# Mutating a helical minibinder against a STAS domain

The target, a STAS domain-containing protein from unclassified Acidobacteriota, presents a mostly helical surface on which hydrophobic side chains lie among serines, glycines and charges of both signs. A binder has to cover the nonpolar parts without stranding the polar groups away from water or a partner.

Target sequence: MEITSEVRDNIVWIKISGRMVLDGSLFRLHEHVLHELESGMRRFVIDISDVPYLDSSGCGQVISAHTSVKRAKGTLVFLKPAERVRLLWAHTKLAEVLNIFDTLDEARDFIRR

The starting design was an 81-residue minibinder that laid two helices across this surface.

Starting sequence: MSEKKEGKEEKEEKLEREIELVYGFFEDLVRKYREEVERRMKSADPEERKRLLRLANEALENQREFEKEIIKKLIEEAEKN

Predicted starting complex, target first:
Amino acid sequence: MEITSEVRDNIVWIKISGRMVLDGSLFRLHEHVLHELESGMRRFVIDISDVPYLDSSGCGQVISAHTSVKRAKGTLVFLKPAERVRLLWAHTKLAEVLNIFDTLDEARDFIRR
Amino acid sequence: MSEKKEGKEEKEEKLEREIELVYGFFEDLVRKYREEVERRMKSADPEERKRLLRLANEALENQREFEKEIIKKLIEEAEKN
Repeated sequence: MEITSEVRDNIVWIKISGRMVLDGSLFRLHEHVLHELESGMRRFVIDISDVPYLDSSGCGQVISAHTSVKRAKGTLVFLKPAERVRLLWAHTKLAEVLNIFDTLDEARDFIRR
Repeated sequence: MSEKKEGKEEKEEKLEREIELVYGFFEDLVRKYREEVERRMKSADPEERKRLLRLANEALENQREFEKEIIKKLIEEAEKN
């Protein structure tokens, strides 16, 4: 699992690549989001188009990142989940709460609100 | 009249199944997080133990809050129909 990020236009842009599974990276996404919240950031776009698979522990990181940002009165969105990820999130009902978009334009429109 | 009653019961049964699915998913997730934290705690020095406890507590609280939000949305959706 690789994470890169940059701050642009008062948005934290995060790109995740590789599998999100139970391993040494259990808290990695959540810790990164907490760090940016601590620095005052409140708007997050997480590109997961290069995440081919996540298990329940990966879902846990997604859940924690979303919830921490919401608690801070911010907004976090997921961009371009692969079909396998989309099906998992629909089946587990995470999609009922997560903000998920297939295009950058939709994500930007949502986050600017 | 009996057709309307049967349809309502089927919707309620579907909602109950979806809620049970959500409860099961989060019960399993919480268990896995606790087990993994416990495993890491066995080999952690005092600073790492503090870090793990803080992160785990926040993650578990977040999972509970998120679960409540899913349940709320499922109930709201069922009530619209």

Each variant was made from the best design so far and compared with it. The structures and the effects on binding were all computed rather than measured, and may be mistaken.

## 1. R51L

Arg51, in helix 2 of the binder, formed a salt bridge with the target's Glu31. Replacing it with leucine left predicted affinity about the same, and the mutation was not kept. Leu51 only grazed Glu31, which suggests that the salt bridge was worth little, as is common for ion pairs that compete with water.

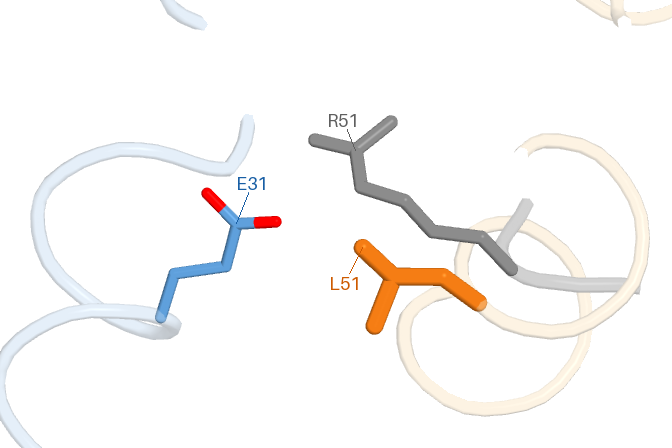
R51L beside target Glu31, with the old side chain in gray, the new one in orange and the target's residues in blue. Throughout, dashed lines are the polar contacts of just the one model drawn; the text follows the consensus of the predictions, so the two can differ.

## 2. Y33W

The binder's Tyr33, in helix 1, rested against target Leu26, Phe27 and Gly60 and was changed to tryptophan. Predicted affinity hardly moved, so tyrosine stayed. The indole kept those contacts and also reached target Ser57 and Gln61. There was apparently room for a larger aromatic ring, but no net reward for it.

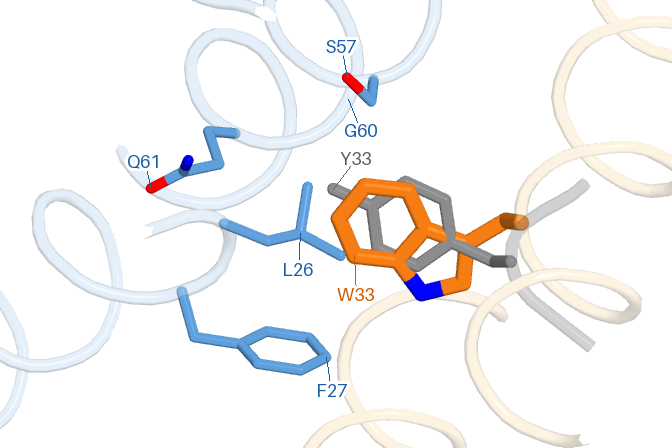
Y33W among target Leu26, Phe27, Ser57, Gly60 and Gln61.

## 3. F26R

This mutation put arginine in place of Phe26, a helix 1 residue that lay against the target's Ile63. Predicted affinity decreased sharply, and the variant was dropped. Arg26 found no stable partner, and binder Ile70 lost contact with target Leu94. A new hydrogen bond from binder Asp28 to target Ser56 did not compensate. The likely cost was taking a ring away from a hydrophobic patch and offering a charge instead.

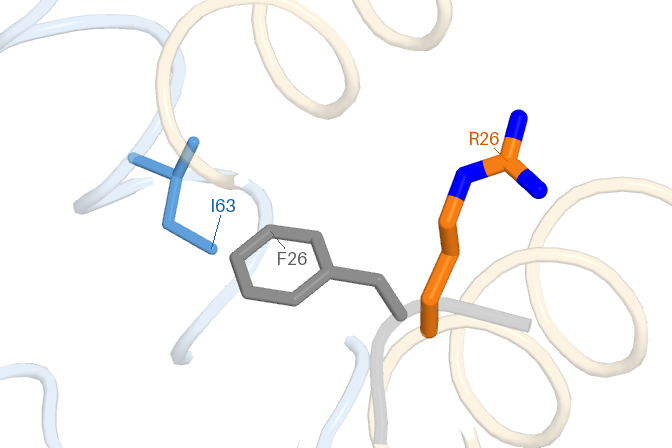
F26R next to target Ile63.

## 4. E36V/L55N/I70W

In helix 1, Glu36 touched target Leu22 and Leu26. In helix 2, Leu55 met target Phe27 and Glu31, while Ile70 met Lys93, Leu94 and Val97. Mutating all three caused a large decrease in predicted affinity, and none of the changes was kept.

Val36 retained its neighbours. Asn55 hydrogen-bonded to Glu31 but left Phe27, and Trp70 lay against target Thr92 and Lys93, away from Leu94 and Val97. Binder Val22 and Phe25 also lost contacts nearby. Poorer hydrophobic packing is a plausible cause, though no single mutation can be blamed.

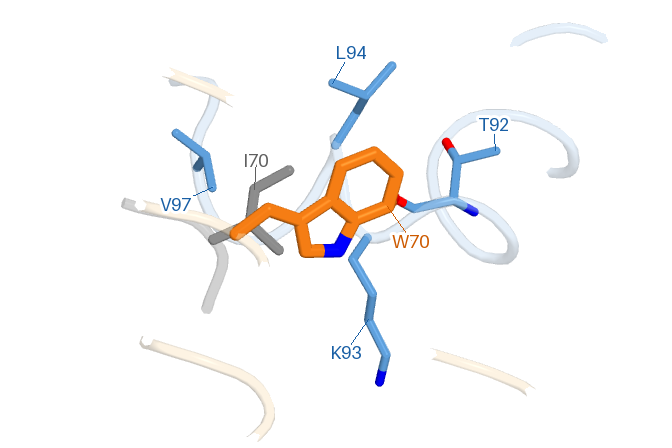
I70W with target Thr92, Lys93, Leu94 and Val97.

## 5. F66Y

Phe66, in binder helix 2, sat among the target's Ile63, His66, Leu94, Val97 and Leu98, and tyrosine added a hydroxyl to its ring. The result was a steep decrease in predicted affinity, so phenylalanine remained. Tyr66 hydrogen-bonded to the backbone of Leu94 but no longer touched Leu98. That bond probably could not repay the cost of stripping water from the hydroxyl and fitting it into a largely nonpolar pocket.

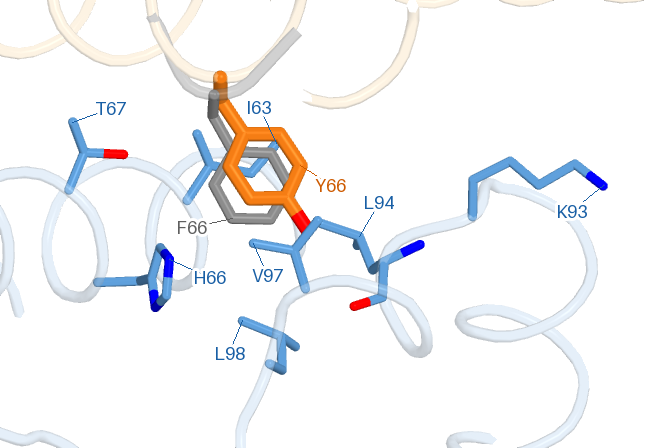
F66Y surrounded by target Ile63, His66, Leu94, Val97 and Leu98.

## 6. R40M

Arg40, in binder helix 1, leaned on the target's Leu26 and was replaced by methionine. Predicted affinity increased, and this variant became the best design so far. Met40 made only glancing contact with target Gly24 and Phe27, so the contacts do not explain the gain. An uncharged side chain may simply suit the surroundings of Leu26 and Phe27 better than a guanidinium group does.

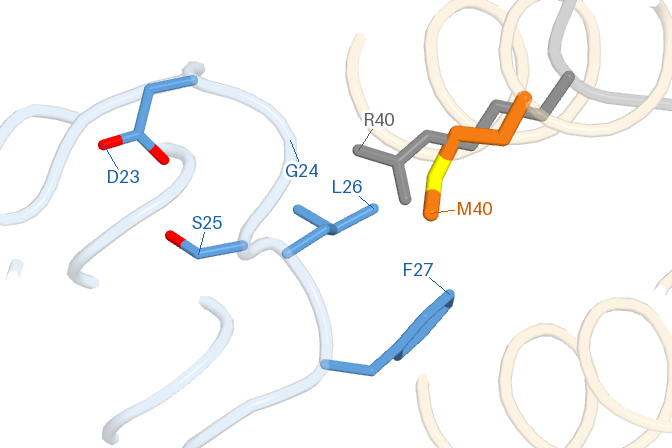
R40M near the target stretch from Asp23 to Phe27.

## 7. L29I/E36Q/E61S

In helix 1, Leu29 covered target Ser56 and Gly60, and Glu36 touched target Leu22 and Leu26. Glu61 of helix 2 just brushed the target's Arg71. With the three mutated together, predicted affinity increased, and they joined R40M in the best design so far.

Ile29 covered the same residues as leucine had. Gln36 kept its contacts and added a hydrogen bond to the backbone of target Asp23, while Ser61 hydrogen-bonded to Arg71. Elsewhere, binder Phe26, Asp28 and Lys32 gained contacts with target Leu94, Ser56 and Leu22, respectively. A neutral amide may approach Asp23 more easily than a carboxylate, but the credit belongs to the set as a whole.

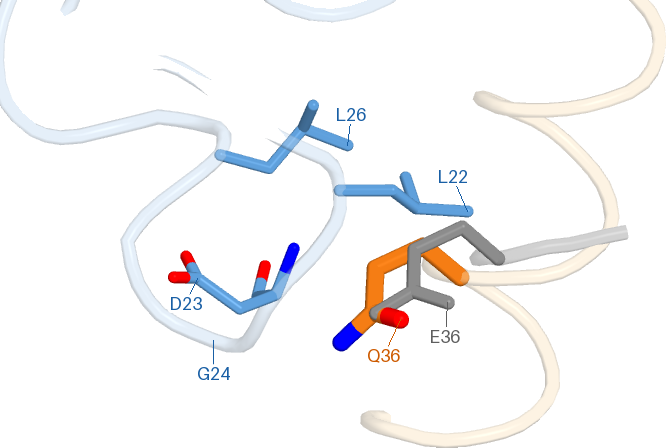
E36Q with target Leu22, Asp23, Gly24 and Leu26.

## 8. I29K/A56K/E65Q

Ile29 of helix 1 lay over target Ser56 and Gly60. In helix 2, Ala56 skimmed target Phe27, and Glu65 touched target Thr67 and formed a salt bridge with Arg71. Predicted affinity decreased greatly when all three were changed, and the variant was set aside.

Lys29 hydrogen-bonded to the Ser56 backbone and traded Gly60 for target Ile63. Lys56 had no lasting contact, and Gln65 kept Thr67 without the salt bridge. Binder Phe26 also parted from target Leu94. A charge beside Ile63 may have been costly, as suspected for F26R, although it was not tested alone here.

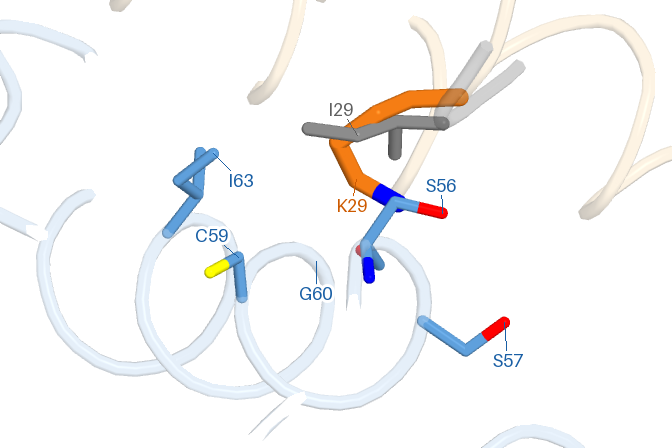
I29K against target Ser56, Cys59, Gly60 and Ile63.

## 9. E76K

Glu76, in binder helix 2, had no persistent contact with the target, and lysine reversed its charge. Predicted affinity was essentially unchanged, and the mutation was not carried forward. Lys76 likewise stayed clear of the target, which probably explains the indifference. A new hydrogen bond from binder Lys73 to the backbone of target Glu96 brought no evident benefit.

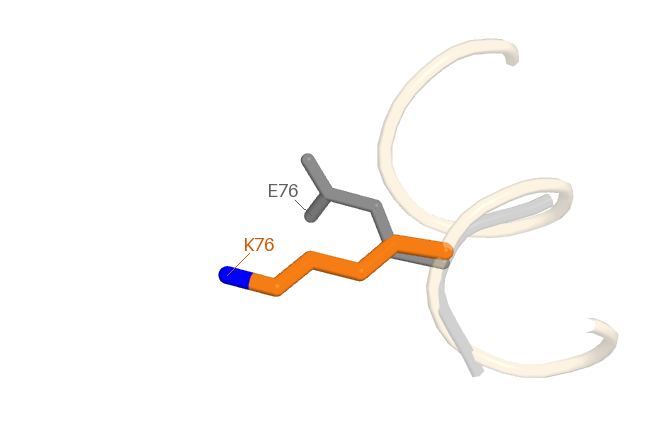
E76K, with no target residue close enough to be drawn.

## 10. L21I/E69D/I70T

Leu21 of helix 1 touched target His91. In helix 2, Glu69 paired with target Lys70 and touched Val97, while Ile70 lay against target Lys93 and Leu94. The triple mutation made no appreciable difference to predicted affinity and was not adopted.

Ile21 and Asp69 preserved the old contacts, including the salt bridge. Thr70 kept only Lys93, and binder Glu65 gained a salt bridge to target Lys70. Position 70 seems able to accept a smaller side chain, unless the other changes masked a loss.

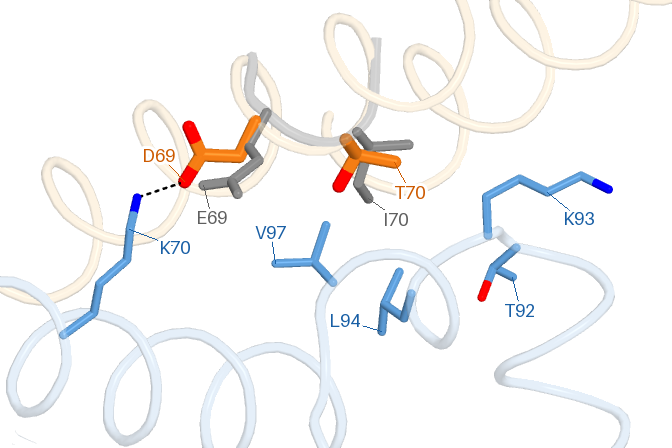
I70T and E69D with target Lys70, Lys93, Leu94 and Val97.

## 11. E18N

The binder's Glu18, in helix 1, lay along target Lys93 and formed a salt bridge with it. With asparagine there, predicted affinity held level, and glutamate was retained. Asn18 still touched Lys93 without the charge pairing, and binder Phe26 slipped off target Leu94. Neither interaction appears to have been essential.

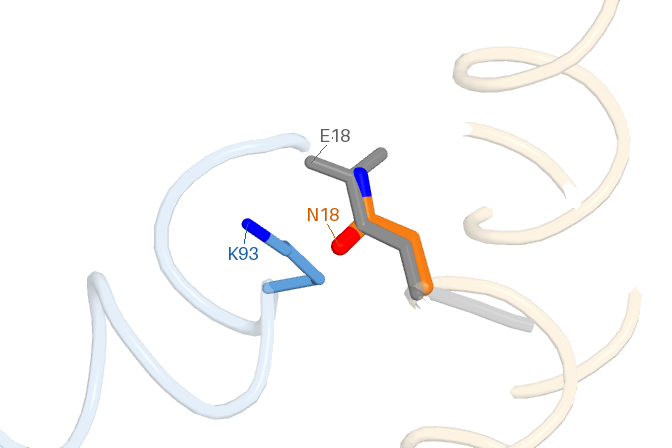
E18N beside target Lys93.

## 12. Y33H/L55V/E69K

Tyr33 of helix 1 contacted target Leu26, Phe27 and Gly60, and by now also hydrogen-bonded to the backbones of Gly60 and Gln61. In helix 2, Leu55 met target Phe27 and Glu31, and Glu69 met target Val97 and paired with Lys70. A large decrease in predicted affinity followed their joint mutation, and the variant was discarded.

His33 held only Phe27, and the neighbouring binder residues Ile29, Lys32 and Gln36 lost interactions too. Val55 kept its contacts, while Lys69 still touched Val97 but placed a positive charge near Lys70. Both the smaller ring and the repulsion could have contributed.

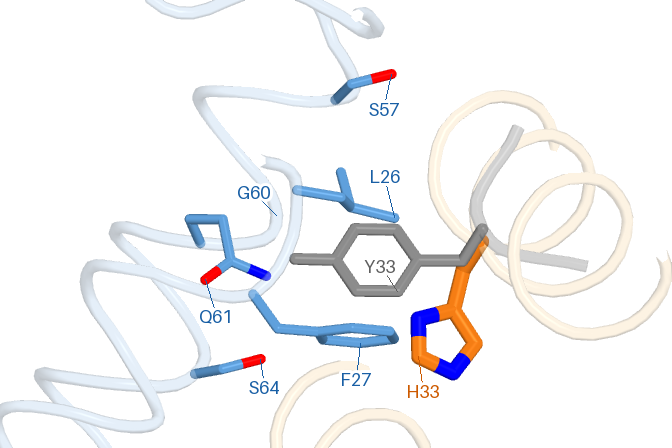
Y33H among target Leu26, Phe27, Gly60 and Gln61.

## 13. E58L

Glu58, in binder helix 2, rested on target His30 and Leu34 and hydrogen-bonded to Ser68. Exchanging it for leucine gave much the same predicted affinity, so the design stayed as it was. Leu58 kept His30 and Leu34 but could not make the hydrogen bond. Either that bond mattered little or a more hydrophobic contact offset its loss.

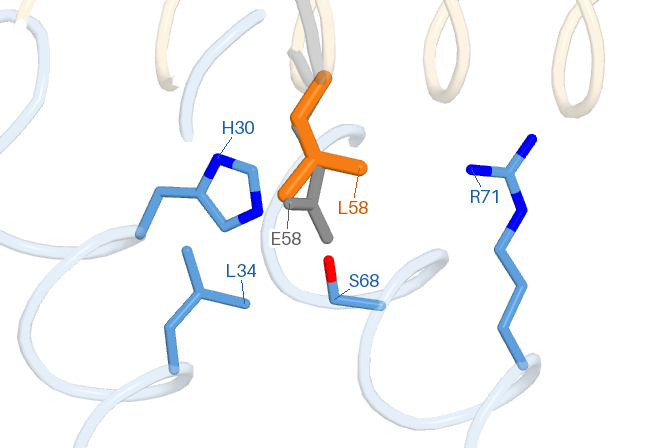
E58L with target His30, Leu34, Ser68 and Arg71.

## 14. L21I

Leu21, the helix 1 residue touching target His91, was now changed to isoleucine on its own. No clear shift in predicted affinity resulted, and leucine stayed. Ile21 touched the same histidine, suggesting that this contact is insensitive to where the side chain branches.

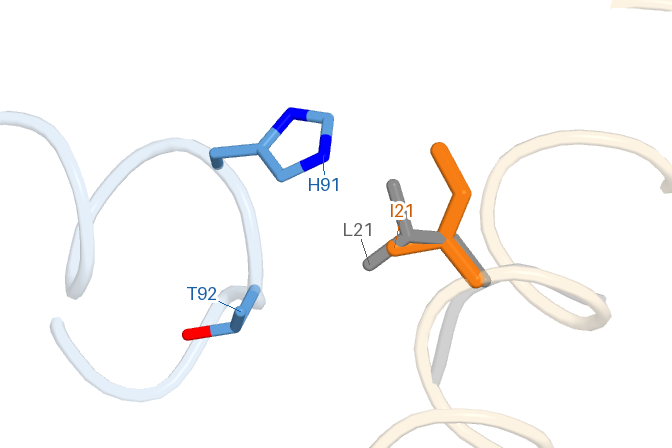
L21I near target His91 and Thr92.

## 15. F26W/Y33N/N62Y

In helix 1, Phe26 lay on target Ile63 and Leu94, and Tyr33 spanned target Leu26, Phe27, Gly60 and Gln61. Asn62 of helix 2 touched target Thr67 and hydrogen-bonded to Ser68, Arg71 and the Ser64 backbone. This combination decreased predicted affinity by a wide margin and was not kept.

Trp26 retained only Ile63, and Asn33 scarcely reached Leu26. Tyr62 lay against target His30, Thr67, Ser68 and Arg71, with its backbone bonded to Thr67, but the asparagine's hydrogen bonds were gone. Losing that network or the ring at position 33 could explain the result, though the effects cannot be separated.

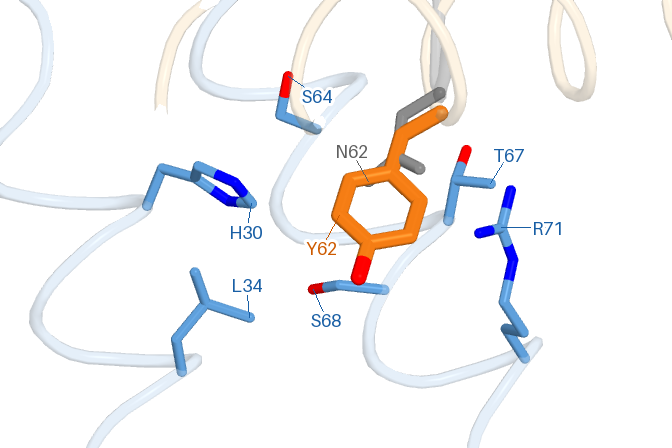
N62Y among target His30, Ser64, Thr67, Ser68 and Arg71.

## 16. K68E

Lys68, in binder helix 2, made no sustained contact with the target and was swapped for glutamate. Predicted affinity stayed about where it was, and lysine was retained. Glu68 did not engage the target either, so the sign of the charge here probably matters little.

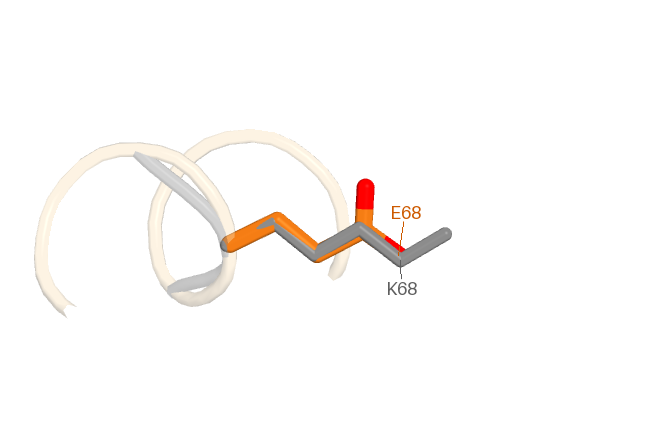
K68E, with no target residue near enough to appear.

## 17. F26W/D28P/Y33Q

These mutations all lay in helix 1. Phe26 contacted target Ile63 and Leu94, Asp28 hydrogen-bonded to target Ser56, and Tyr33 bridged from target Leu26 and Phe27 to the backbone at Gly60 and Gln61. Predicted affinity decreased heavily, and the variant was rejected.

Trp26 kept its partners and added target Cys59. Pro28 lost the hydrogen bond, and Gln33 touched only Leu26. Proline, which lacks a backbone NH, may have distorted the helix. Every variant with a smaller polar residue at position 33 fared poorly, which also casts suspicion on that change, although it always came with others.

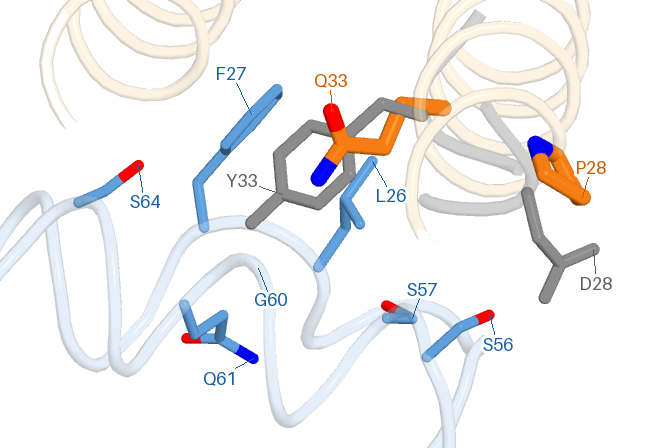
Y33Q and D28P with target Leu26, Phe27, Ser56, Gly60 and Gln61.

## 18. E65N

Glu65, in binder helix 2, touched target Thr67 and formed a salt bridge with Arg71. Its change to asparagine left predicted affinity largely unaltered and was not kept. The shorter Asn65 lost Thr67 and only just reached Arg71, so this ion pair also seems to have been dispensable.

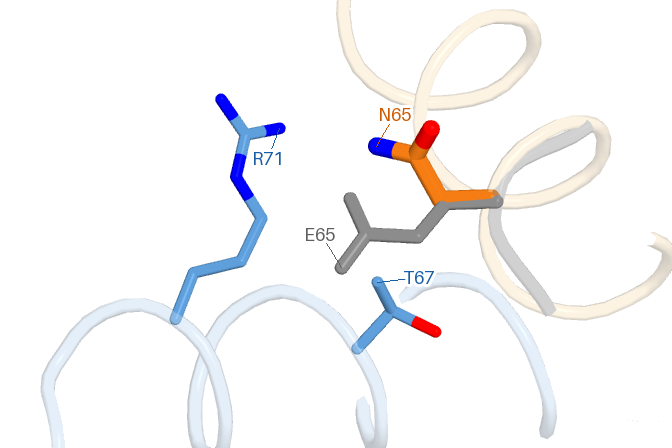
E65N beside target Thr67 and Arg71.

## The final design and what the target favors

The best design overall was variant 7, which carried L29I/E36Q/R40M/E61S. Its predicted affinity was far higher than that of the starting design, and its interface was modelled with confidence.

Final sequence: MSEKKEGKEEKEEKLEREIELVYGFFEDIVRKYREQVERMMKSADPEERKRLLRLANEALSNQREFEKEIIKKLIEEAEKN

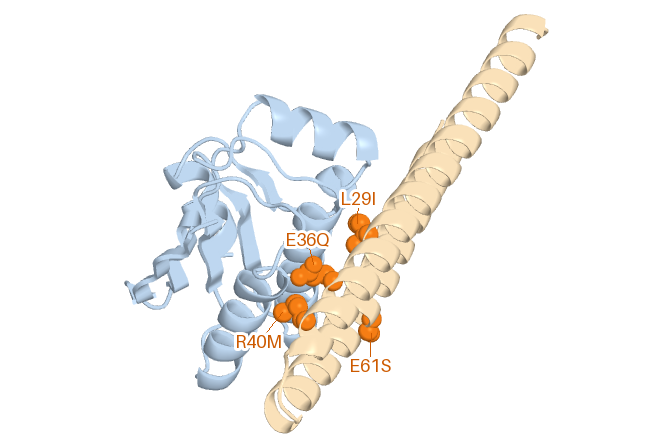
The final complex, with the target in pale blue, the binder in pale orange and the side chains that differ from the start as orange spheres.

The predictions favor nonpolar rings over the target's Ile63 and Leu94. The firmest evidence is for binder Phe26 and Phe66, where a charge at the first or just a hydroxyl at the second was very costly. Binder position 33 appears to need a large aromatic residue, tyrosine or tryptophan, reaching across target Leu26, Phe27 and Gly60.

Around this core, the predictions favor uncharged side chains: methionine over arginine at binder position 40, and Ile29, Gln36 and Ser61 as a group. Combined mutations suggest, less firmly, keeping the hydrogen bonds of binder Asn62, a hydrophobic residue at 55 against target Phe27, and an acidic residue at 69 facing target Lys70. The salt bridges from binder positions 18, 51 and 65 could each be removed with little predicted effect.

Besides Arg26 and Tyr66, the binder features to avoid are those seen only in combinations with much lower predicted affinity, chiefly lysine at 29 or 69, a smaller polar residue at 33, a bulky ring at 62 or 70, and proline within helix 1.